# Shaping an antibody against ribonuclease VapC

The target is the bacterial ribonuclease VapC: MTVLADTSVWIDHWQRGNPRLAQLLEGSAVVIHPFVLGEIALGHVTARAEVLADLATLESPRVAEHDEVLALIERRRLWGRGIGWVDAHLLASALLDRIRLWTLDARLARVARELGAAA

The starting antibody Fv, with its heavy chain (HC) and light chain (LC) each numbered sequentially, is: VH: QVQLPESGPRLVKPSETLSLTCSVSGESISRSGFLWTWIRQHPGKGLEWIGNIDHNGNTDYSPSLKTRLTISIDTSKNQFYLRLNSATAADTAVYYCARRRGKHLGKITKKEAKEVWGQGTTVTVSS VL: DIVMTQSPLSLPVTPGEPASISCRSSQSFTEENNPLGLDWYLQKPGQSPQLLIYLLFFRASGVPDRFSGSGSGTYFTLKISRVEAEDVGVYYCMQTLQSPLTFGQGTKVEIK

Modelled complex:
């Protein structure tokens, strides 16, 4: 099973280690969304050049067009659910590429489950 | 732009093998994330999915045709093929090939991921 | 196999007016399977089918916003808010819930 890990999963991995993520990485079963890479790039990154270069070697899902994300928000009534614009993009990419979103955020995880996109 | 012309004999005798080629131009058929698909349309009827193949050669076939059906891919020629053994008059149809989205399309735009169909080719199974 | 049943099978329309086509499945789309796995196609006269709507409500590239899809469970609808002369042809729904993929019988839309 290929998973799209969101920013929360990557941060958890660097702070405490995440054995599930490590196992999936060894199996080449992890994709990184360009917007997740962007969020990581805005933070404090130890060994920054090396970490960003490593993340850039992972495969990425399709980035949804602006209108696709807006349509998803409207048609599935995603407003007021405590999820952000990047979260909506991750959900859209997961649906379009038929992959599963992995997040540690309970609100995003609930929305992903409702859409049939939860890891 | 991506084009998928179908080719092959227009007349097939009963009991013979119906063989069609879909020639892909404008992109590599080795690209991951797509399902290279055969669909047919019987005279005066709607559309019927026949089956598909991915760039690795993994197939999925309509159960009603599976025992007679082979779909294959040749990445060096940028083509994929339909072979339907033991043809009958019921196999008379317009045959389409199509590129349909599958899994893990990667970094491509909505336009690049667009579903594309060939123009269709009519095959008649008749004595 | 999932049977997709369209209604109506023939739909005469007047340009400028709305139109609606329904599609009913023999099995329910649920959260445990592919709840958005319904596509709509248009086959214009003399042309190959073209994808209009995928995953229930996403419009394919180049499809105008007068086309919209909706539905859940076993009942799905394609709406055209204002029919134009170029919208004539046969409309098909297709389920992508499970193999084999199956189409509805088609709805022929034509000008009165």
């Amino acid at each position: 099973m290929t998973v799209l890990a969101d920013t929360s999963v990557w941060i958890d991995h660097w702070q405490r280690g995440n054995p599930r993520l490590a196992q999936l990485l060894e199996g080449s079963a992890v994709v990184i969304h360009p917007f997740v890479l962007g969020e990581i790039a805005l933070g404090h990154v130890t060994a920054r050049a090396e970490v960003l270069a490593d993340l850039a070697t992972l495969e990425s899902p399709r980035v949804a067009e602006h209108d696709e994300v807006l349509a998803l928000i409207e048609r599935r009534r995603l407003w007021g659910r405590g999820i952000g614009w990047v979260d909506a993009h991750l959900l859209a990419s997961a649906l379009l590429d038929r992959i599963r979103l992995w997040t540690l955020d309970a609100r995003l995880a609930r929305v992903a489950r409702e859409l049939g996109a939860a890891a | 732009q991506v084009q998928l012309p179908e080719s092959g004999p227009r007349l097939v005798k009963p009991s013979e093998t119906l063989s069609l080629t879909c020639s892909v131009s404008g992109e590599s058929i080795s690209r991951s994330g797509f399902l290279w698909t055969w669909i047919r349309q019987h005279p005066g009827k709607g559309l019927e999915w026949i089956g598909n193949i991915d760039h690795n050669g993994n197939t999925d076939y309509s159960p009603s045709l599976k025992t007679r059906l082979t779909i294959s891919i040749d990445t060096s020629k940028n083509q994929f093929y339909l072979r339907l053994n033991s043809a009958t008059a019921a196999d008379t149809a317009v045959y389409y090939c199509a590129r349909r989205r599958g899994k893990h399309l990667g970094k491509i735009t909505k336009k690049e991921a667009k579903e594309v169909w060939g123009q269709g080719t009519t095959v008649t199974v008749s004595s | 196999d999932i049977v997709m049943t369209q209604s109506p099978l023939s739909l005469p329309v007047t340009p400028g007016e709305p139109a609606s086509i329904s599609c009913r499945s023999s099995q329910s789309f649920t959260e445990e399977n592919n709840p958005l796995g319904l596509d709509w196609y248009l086959q214009k006269p003399g042309q190959s089918p073209q994808l209009l709507i995928y995953l229930l409500f996403f419009r394919a590239s180049g499809v105008p916003d007068r086309f919209s899809g909706s539905g859940s469970g076993t009942y799905f609808t394609l709406k055209i808010s204002r029919v134009e002369a170029e919208d004539v042809g046969v409309y098909y729904c297709m389920q992508t819930l499970q193999s084999p993929l199956t189409f509805g019988q088609g709805t022929k839309v034509e000008i009165k």

Every structure and every effect on binding described here comes from computation, with interfaces scored rather than measured.

## CDR-H3 and CDR-L2

What happens when HC G106→R and HC I108→R put two positive side chains into CDR-H3? The variant comes out behind in the prediction. Neither it nor the starting design settles into a reliable placement on the target, so there are no contacts to explain the drop. The starting design remains the current lead.

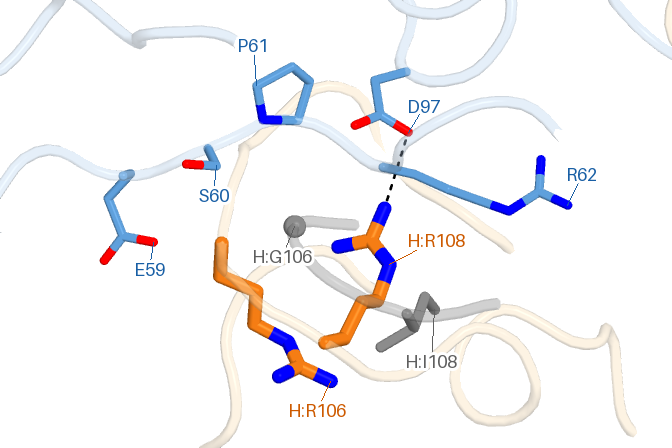
HC G106→R and I108→R near target E59, S60, P61, R62 and D97, with old side chains in gray, new ones in orange and target residues in blue. Dashes in these pictures mark polar contacts in a single prediction; the text goes by what most predictions agree on, which may be fewer bonds.

How do LC L55→M and LC F58→Y fare in CDR-L2? The calculation disfavors the pair, and both are dropped. Methionine is more flexible than leucine, and tyrosine adds a hydroxyl to the ring, but with the binding mode still uncertain, neither can be singled out.

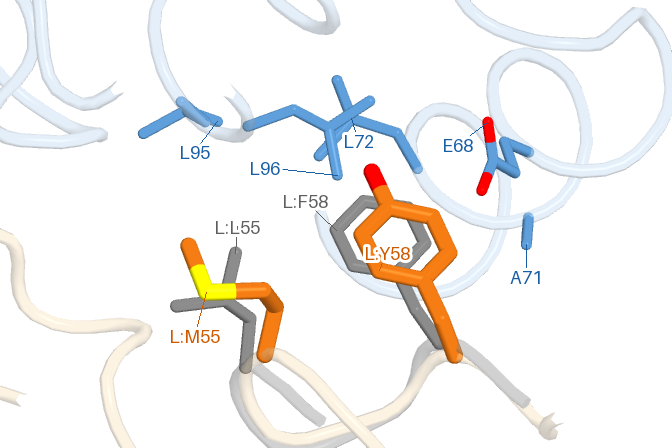
LC L55→M and F58→Y with target E68, A71, L72, L95 and L96.

What about HC G102→S in CDR-H3 together with LC F57→L in CDR-L2? This variant is predicted to bind worse and is set aside. One swap restricts the backbone and the other removes an aromatic ring, though the model again offers no trustworthy contacts to interpret.

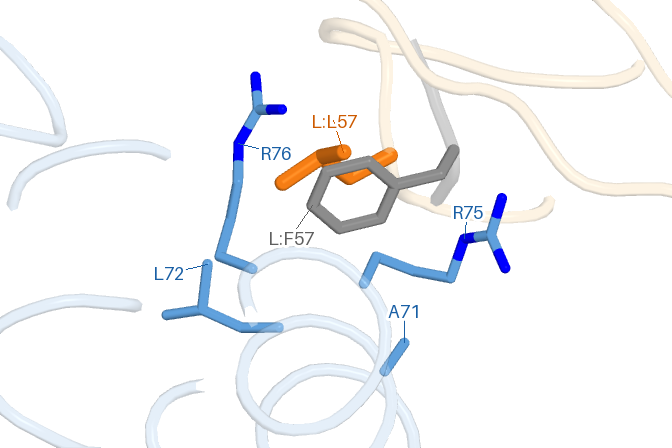
LC F57→L with target A71, L72, R75 and R76.

Does it matter if each loop receives a tyrosine, through HC L105→Y and LC F58→Y? Predicted binding is reduced, and the starting design stays. The complex is still poorly defined. LC Y58 has now appeared in two inferior variants, but never alone, so its own effect is unknown.

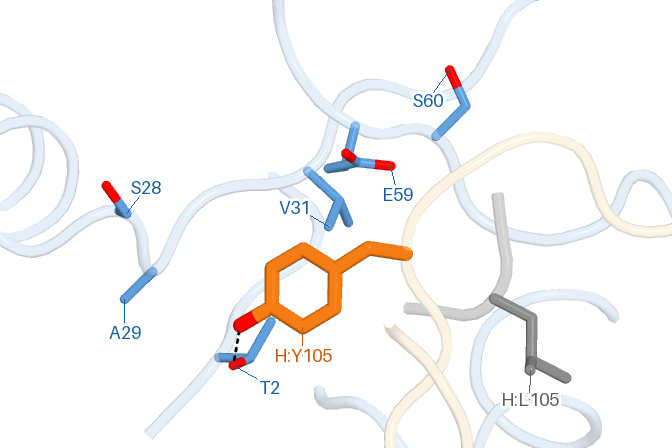
HC L105→Y with target T2, S28, A29, V31, E59 and S60, the old binder laid onto the new pose.

## The middle of CDR-H3 and its neighboring loops

What does HC L105→G do by itself? It comes out ahead in the prediction and becomes the current lead. Where the leucine version had no dependable placement, HC G105 now sits lightly against target R62 and D97. So faint a contact is unlikely to supply much attraction. More plausibly, shedding bulk and freeing the backbone lets CDR-H3 approach the target.

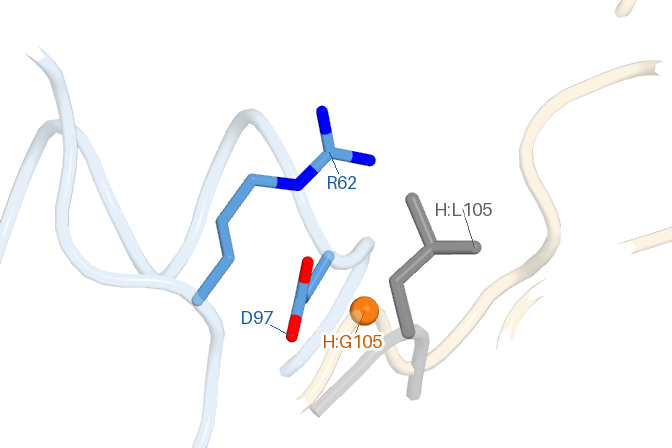
HC L105→G with target R62 and D97.

And HC K103→H, two positions earlier in the loop? Predicted binding is essentially unchanged, so lysine stays. HC K103 rests against target R98, whereas the shorter histidine only grazes D97 and R98, and neighboring HC H104 loses its packing with target T2. These contacts seem to contribute little, or their loss is offset elsewhere.

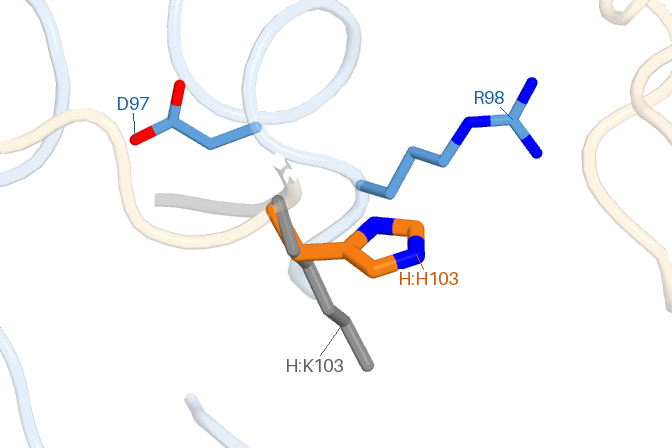
HC K103→H with target D97 and R98.

Where does HC N56→R in CDR-H2, combined with HC H104→G in CDR-H3, leave the design? The calculation favors it by a wide margin, and both swaps enter the current lead. HC N56 had no lasting contact, while the arginine forms a salt bridge with target E59. HC H104 lay against target T2 and I99; the glycine instead makes a backbone hydrogen bond to D97.

The surrounding loop engages too. HC K103 packs against target D97, HC K107 meets V63, and HC G106 hydrogen-bonds with V63, main chain to main chain. A run of glycines plausibly lets the loop lie close enough for such pairing, although this variant cannot divide the credit between its swaps.

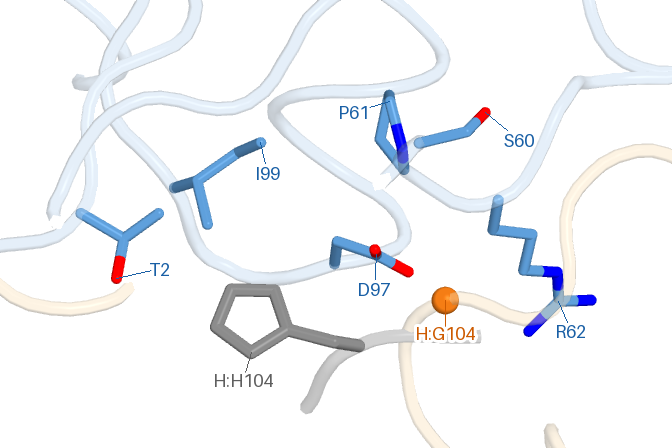
HC H104→G with target T2, S60, P61, R62, D97 and I99.

What follows from LC P35→G in CDR-L1? The variant is superior by the score and takes over as the current lead. The proline only brushed target L115, and the glycine has no persistent contact, so no new bond accounts for the gain. Removing proline's rigid ring may let nearby residues settle more comfortably.

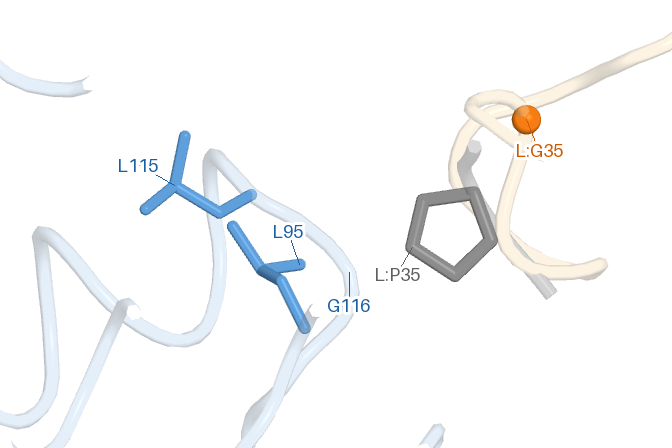
LC P35→G with target L95, L115 and G116.

## The length of CDR-H3 and CDR-H2

How does the design respond to HC A113→D, toward the end of CDR-H3? It falls far behind in the prediction, and alanine is kept. The alanine has no stable contact, while the aspartate forms a salt bridge with target R62. There are other gains: HC R101 pairs with target E68, HC G105 makes a main-chain hydrogen bond with S60, and HC I108 packs against P34.

However, HC K103 leaves target D97, HC G106 loses its backbone bond with V63, and HC K110 loses its backbone bond to E65. The new charge appears to draw the loop into a different arrangement, whose attractive pairs do not repay what is lost.

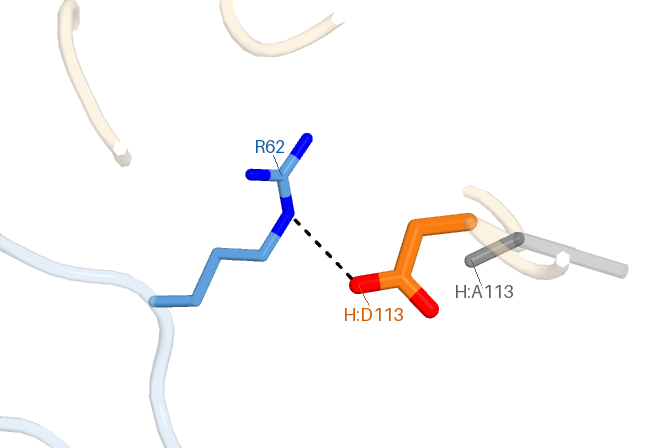
HC A113→D with target R62.

What is the effect of HC R56→P in CDR-H2? The score hardly moves, and arginine is retained. The salt bridge to target E59 disappears, and proline puts no contact in its place. That bridge therefore seems to be worth little, perhaps because water competes well for both charges.

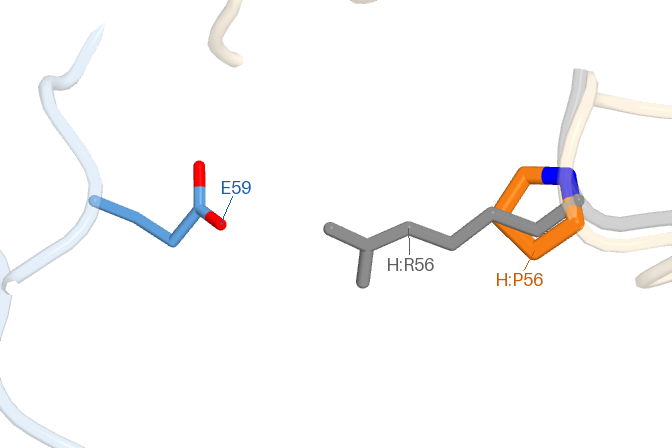
HC R56→P with target E59.

Suppose HC I108→V accompanies HC A113→D in CDR-H3: what then? Predicted binding is sharply reduced, and the current lead stands. Neither original residue holds a regular contact with the target, yet the variant can no longer be placed with confidence. Since the aspartate alone causes a large drop, it is the likelier culprit, and valine evidently fails to rescue it.

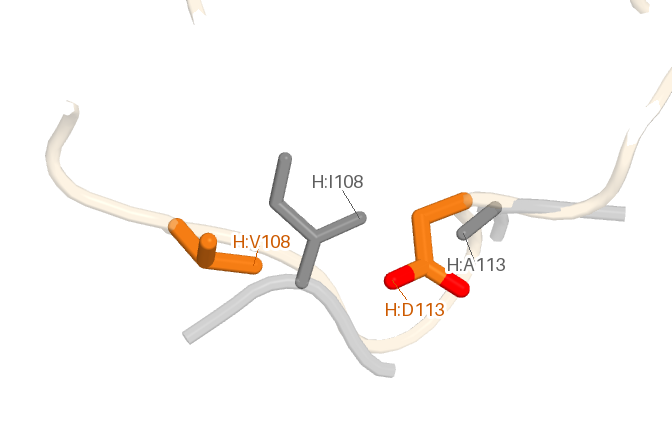
HC I108→V and A113→D, with the variant laid onto the earlier design's pose and no target residue close enough to draw.

How about a large aromatic in CDR-H2, with HC R56→W? It is predicted to bind about as well as the current lead and is not adopted. Tryptophan gives up the bridge to target E59 without finding a partner, while LC E32 gains a backbone hydrogen bond to target R100 and LC N34 bonds to the backbone of L95.

Arginine, proline and tryptophan thus perform alike here. This suggests that HC H104→G drove the earlier large gain, although that swap is never tested alone.

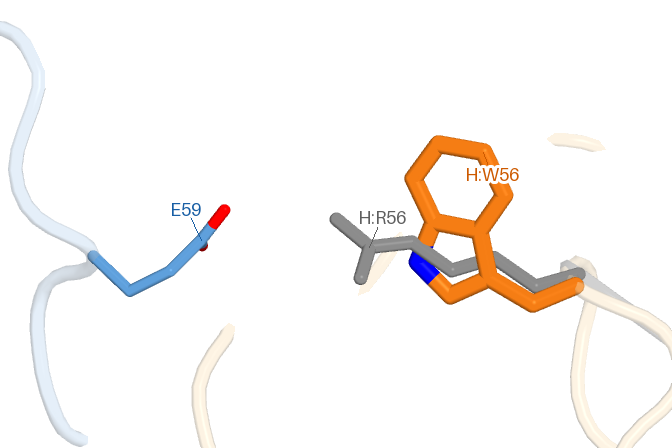
HC R56→W with target E59.

What comes of pairing HC T109→S with HC A113→D in CDR-H3? The calculation strongly disfavors the variant, and neither swap is kept. Threonine's slight touch on target E65 vanishes with serine. The aspartate again bridges to target R62 and also packs against it, HC G33 and G102 offer R62 backbone hydrogen bonds, and HC R101 pairs with E68.

Meanwhile, HC G106 loses its main-chain bond with target V63, and HC K110 loses both its backbone bond and its packing with E65. As with the aspartate alone, gathering around R62 seems to cost the loop its hold on the adjoining stretch.

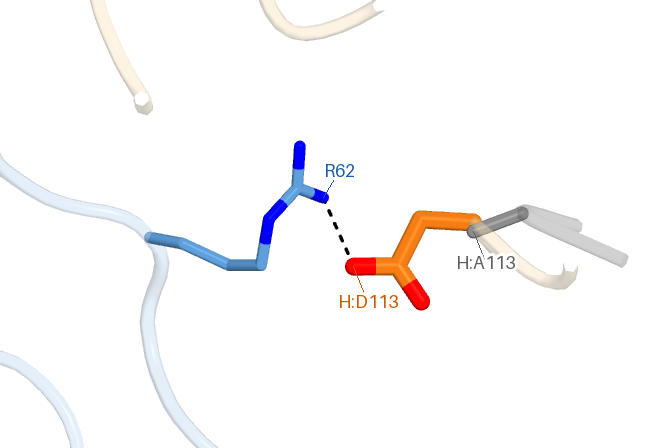
HC A113→D with target R62.

What do the larger side chains of HC G106→Y and HC T109→K do in CDR-H3? This variant is inferior by the score, so the current lead is unchanged. HC G106 pairs through its backbone with target P61 and V63; tyrosine replaces those bonds with packing against P34, S60, R62 and V63. Lysine merely skims E65, as threonine did, and LC E32 gains a backbone bond to target R100. Lost main-chain pairing is the likeliest cause, though the swaps are not separated.

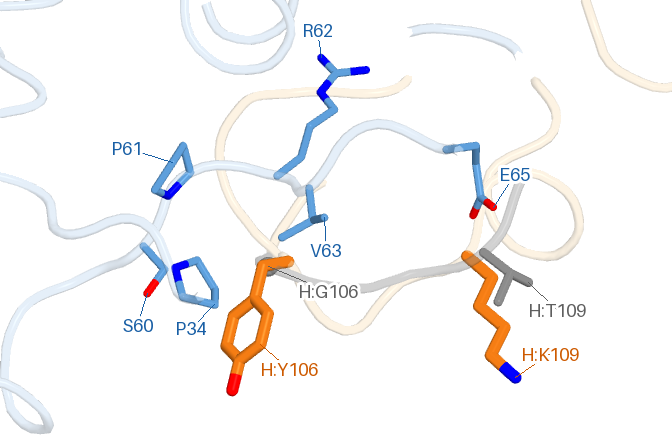
HC G106→Y and T109→K with target P34, S60, P61, R62, V63 and E65.

## The interface as a whole

The best design carries HC N56→R, H104→G and L105→G along with LC P35→G. It is predicted to bind far better than the starting antibody, with a confidently modelled interface.

Its sequence is: VH: QVQLPESGPRLVKPSETLSLTCSVSGESISRSGFLWTWIRQHPGKGLEWIGNIDHRGNTDYSPSLKTRLTISIDTSKNQFYLRLNSATAADTAVYYCARRRGKGGGKITKKEAKEVWGQGTTVTVSS VL: DIVMTQSPLSLPVTPGEPASISCRSSQSFTEENNGLGLDWYLQKPGQSPQLLIYLLFFRASGVPDRFSGSGSGTYFTLKISRVEAEDVGVYYCMQTLQSPLTFGQGTKVEIK

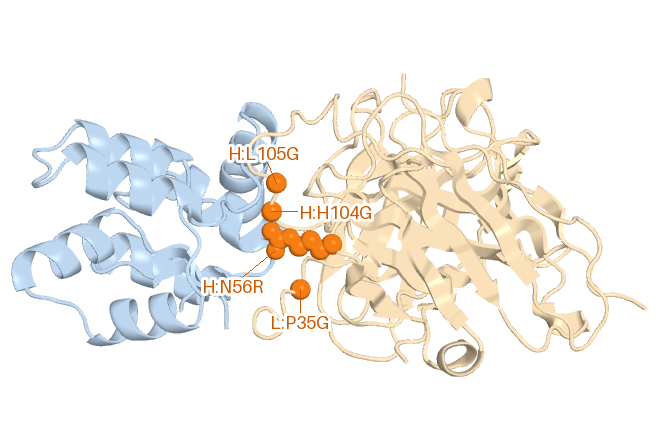
The final complex, with the target in pale blue, the binder in pale orange and side chains that differ from the start as orange spheres.

What, then, does VapC want from a binder? The predictions favor a slim, flexible CDR-H3 that binds largely through its backbone. Glycines suit HC 104 to 106, with G104 bonding to target D97 and G106 to P61 and V63. Lysines flank them: HC K103 packs against D97, K107 against V63, and K110 holds E65 while forming a salt bridge with D67.

On the target's helices, the model places mostly hydrophobic light-chain residues. LC L36 meets target L95, LC L55 meets L96, LC F57 lies against L72 and R75, and LC F58 against E68 and A71. Hydrogen bonds link LC Y54 to target E68, the LC G69 backbone to R75, and LC T96 to R98. These contacts are not tested individually. Glycine is preferred over proline at LC 35, while HC 56 tolerates very different side chains.

The predictions argue against bulk in the glycine run and, most strongly, against aspartate at HC 113. They favor preserving backbone bonds along target P61 to E65 over gaining a salt bridge to R62, even though this leaves HC R101 packed against that like-charged residue.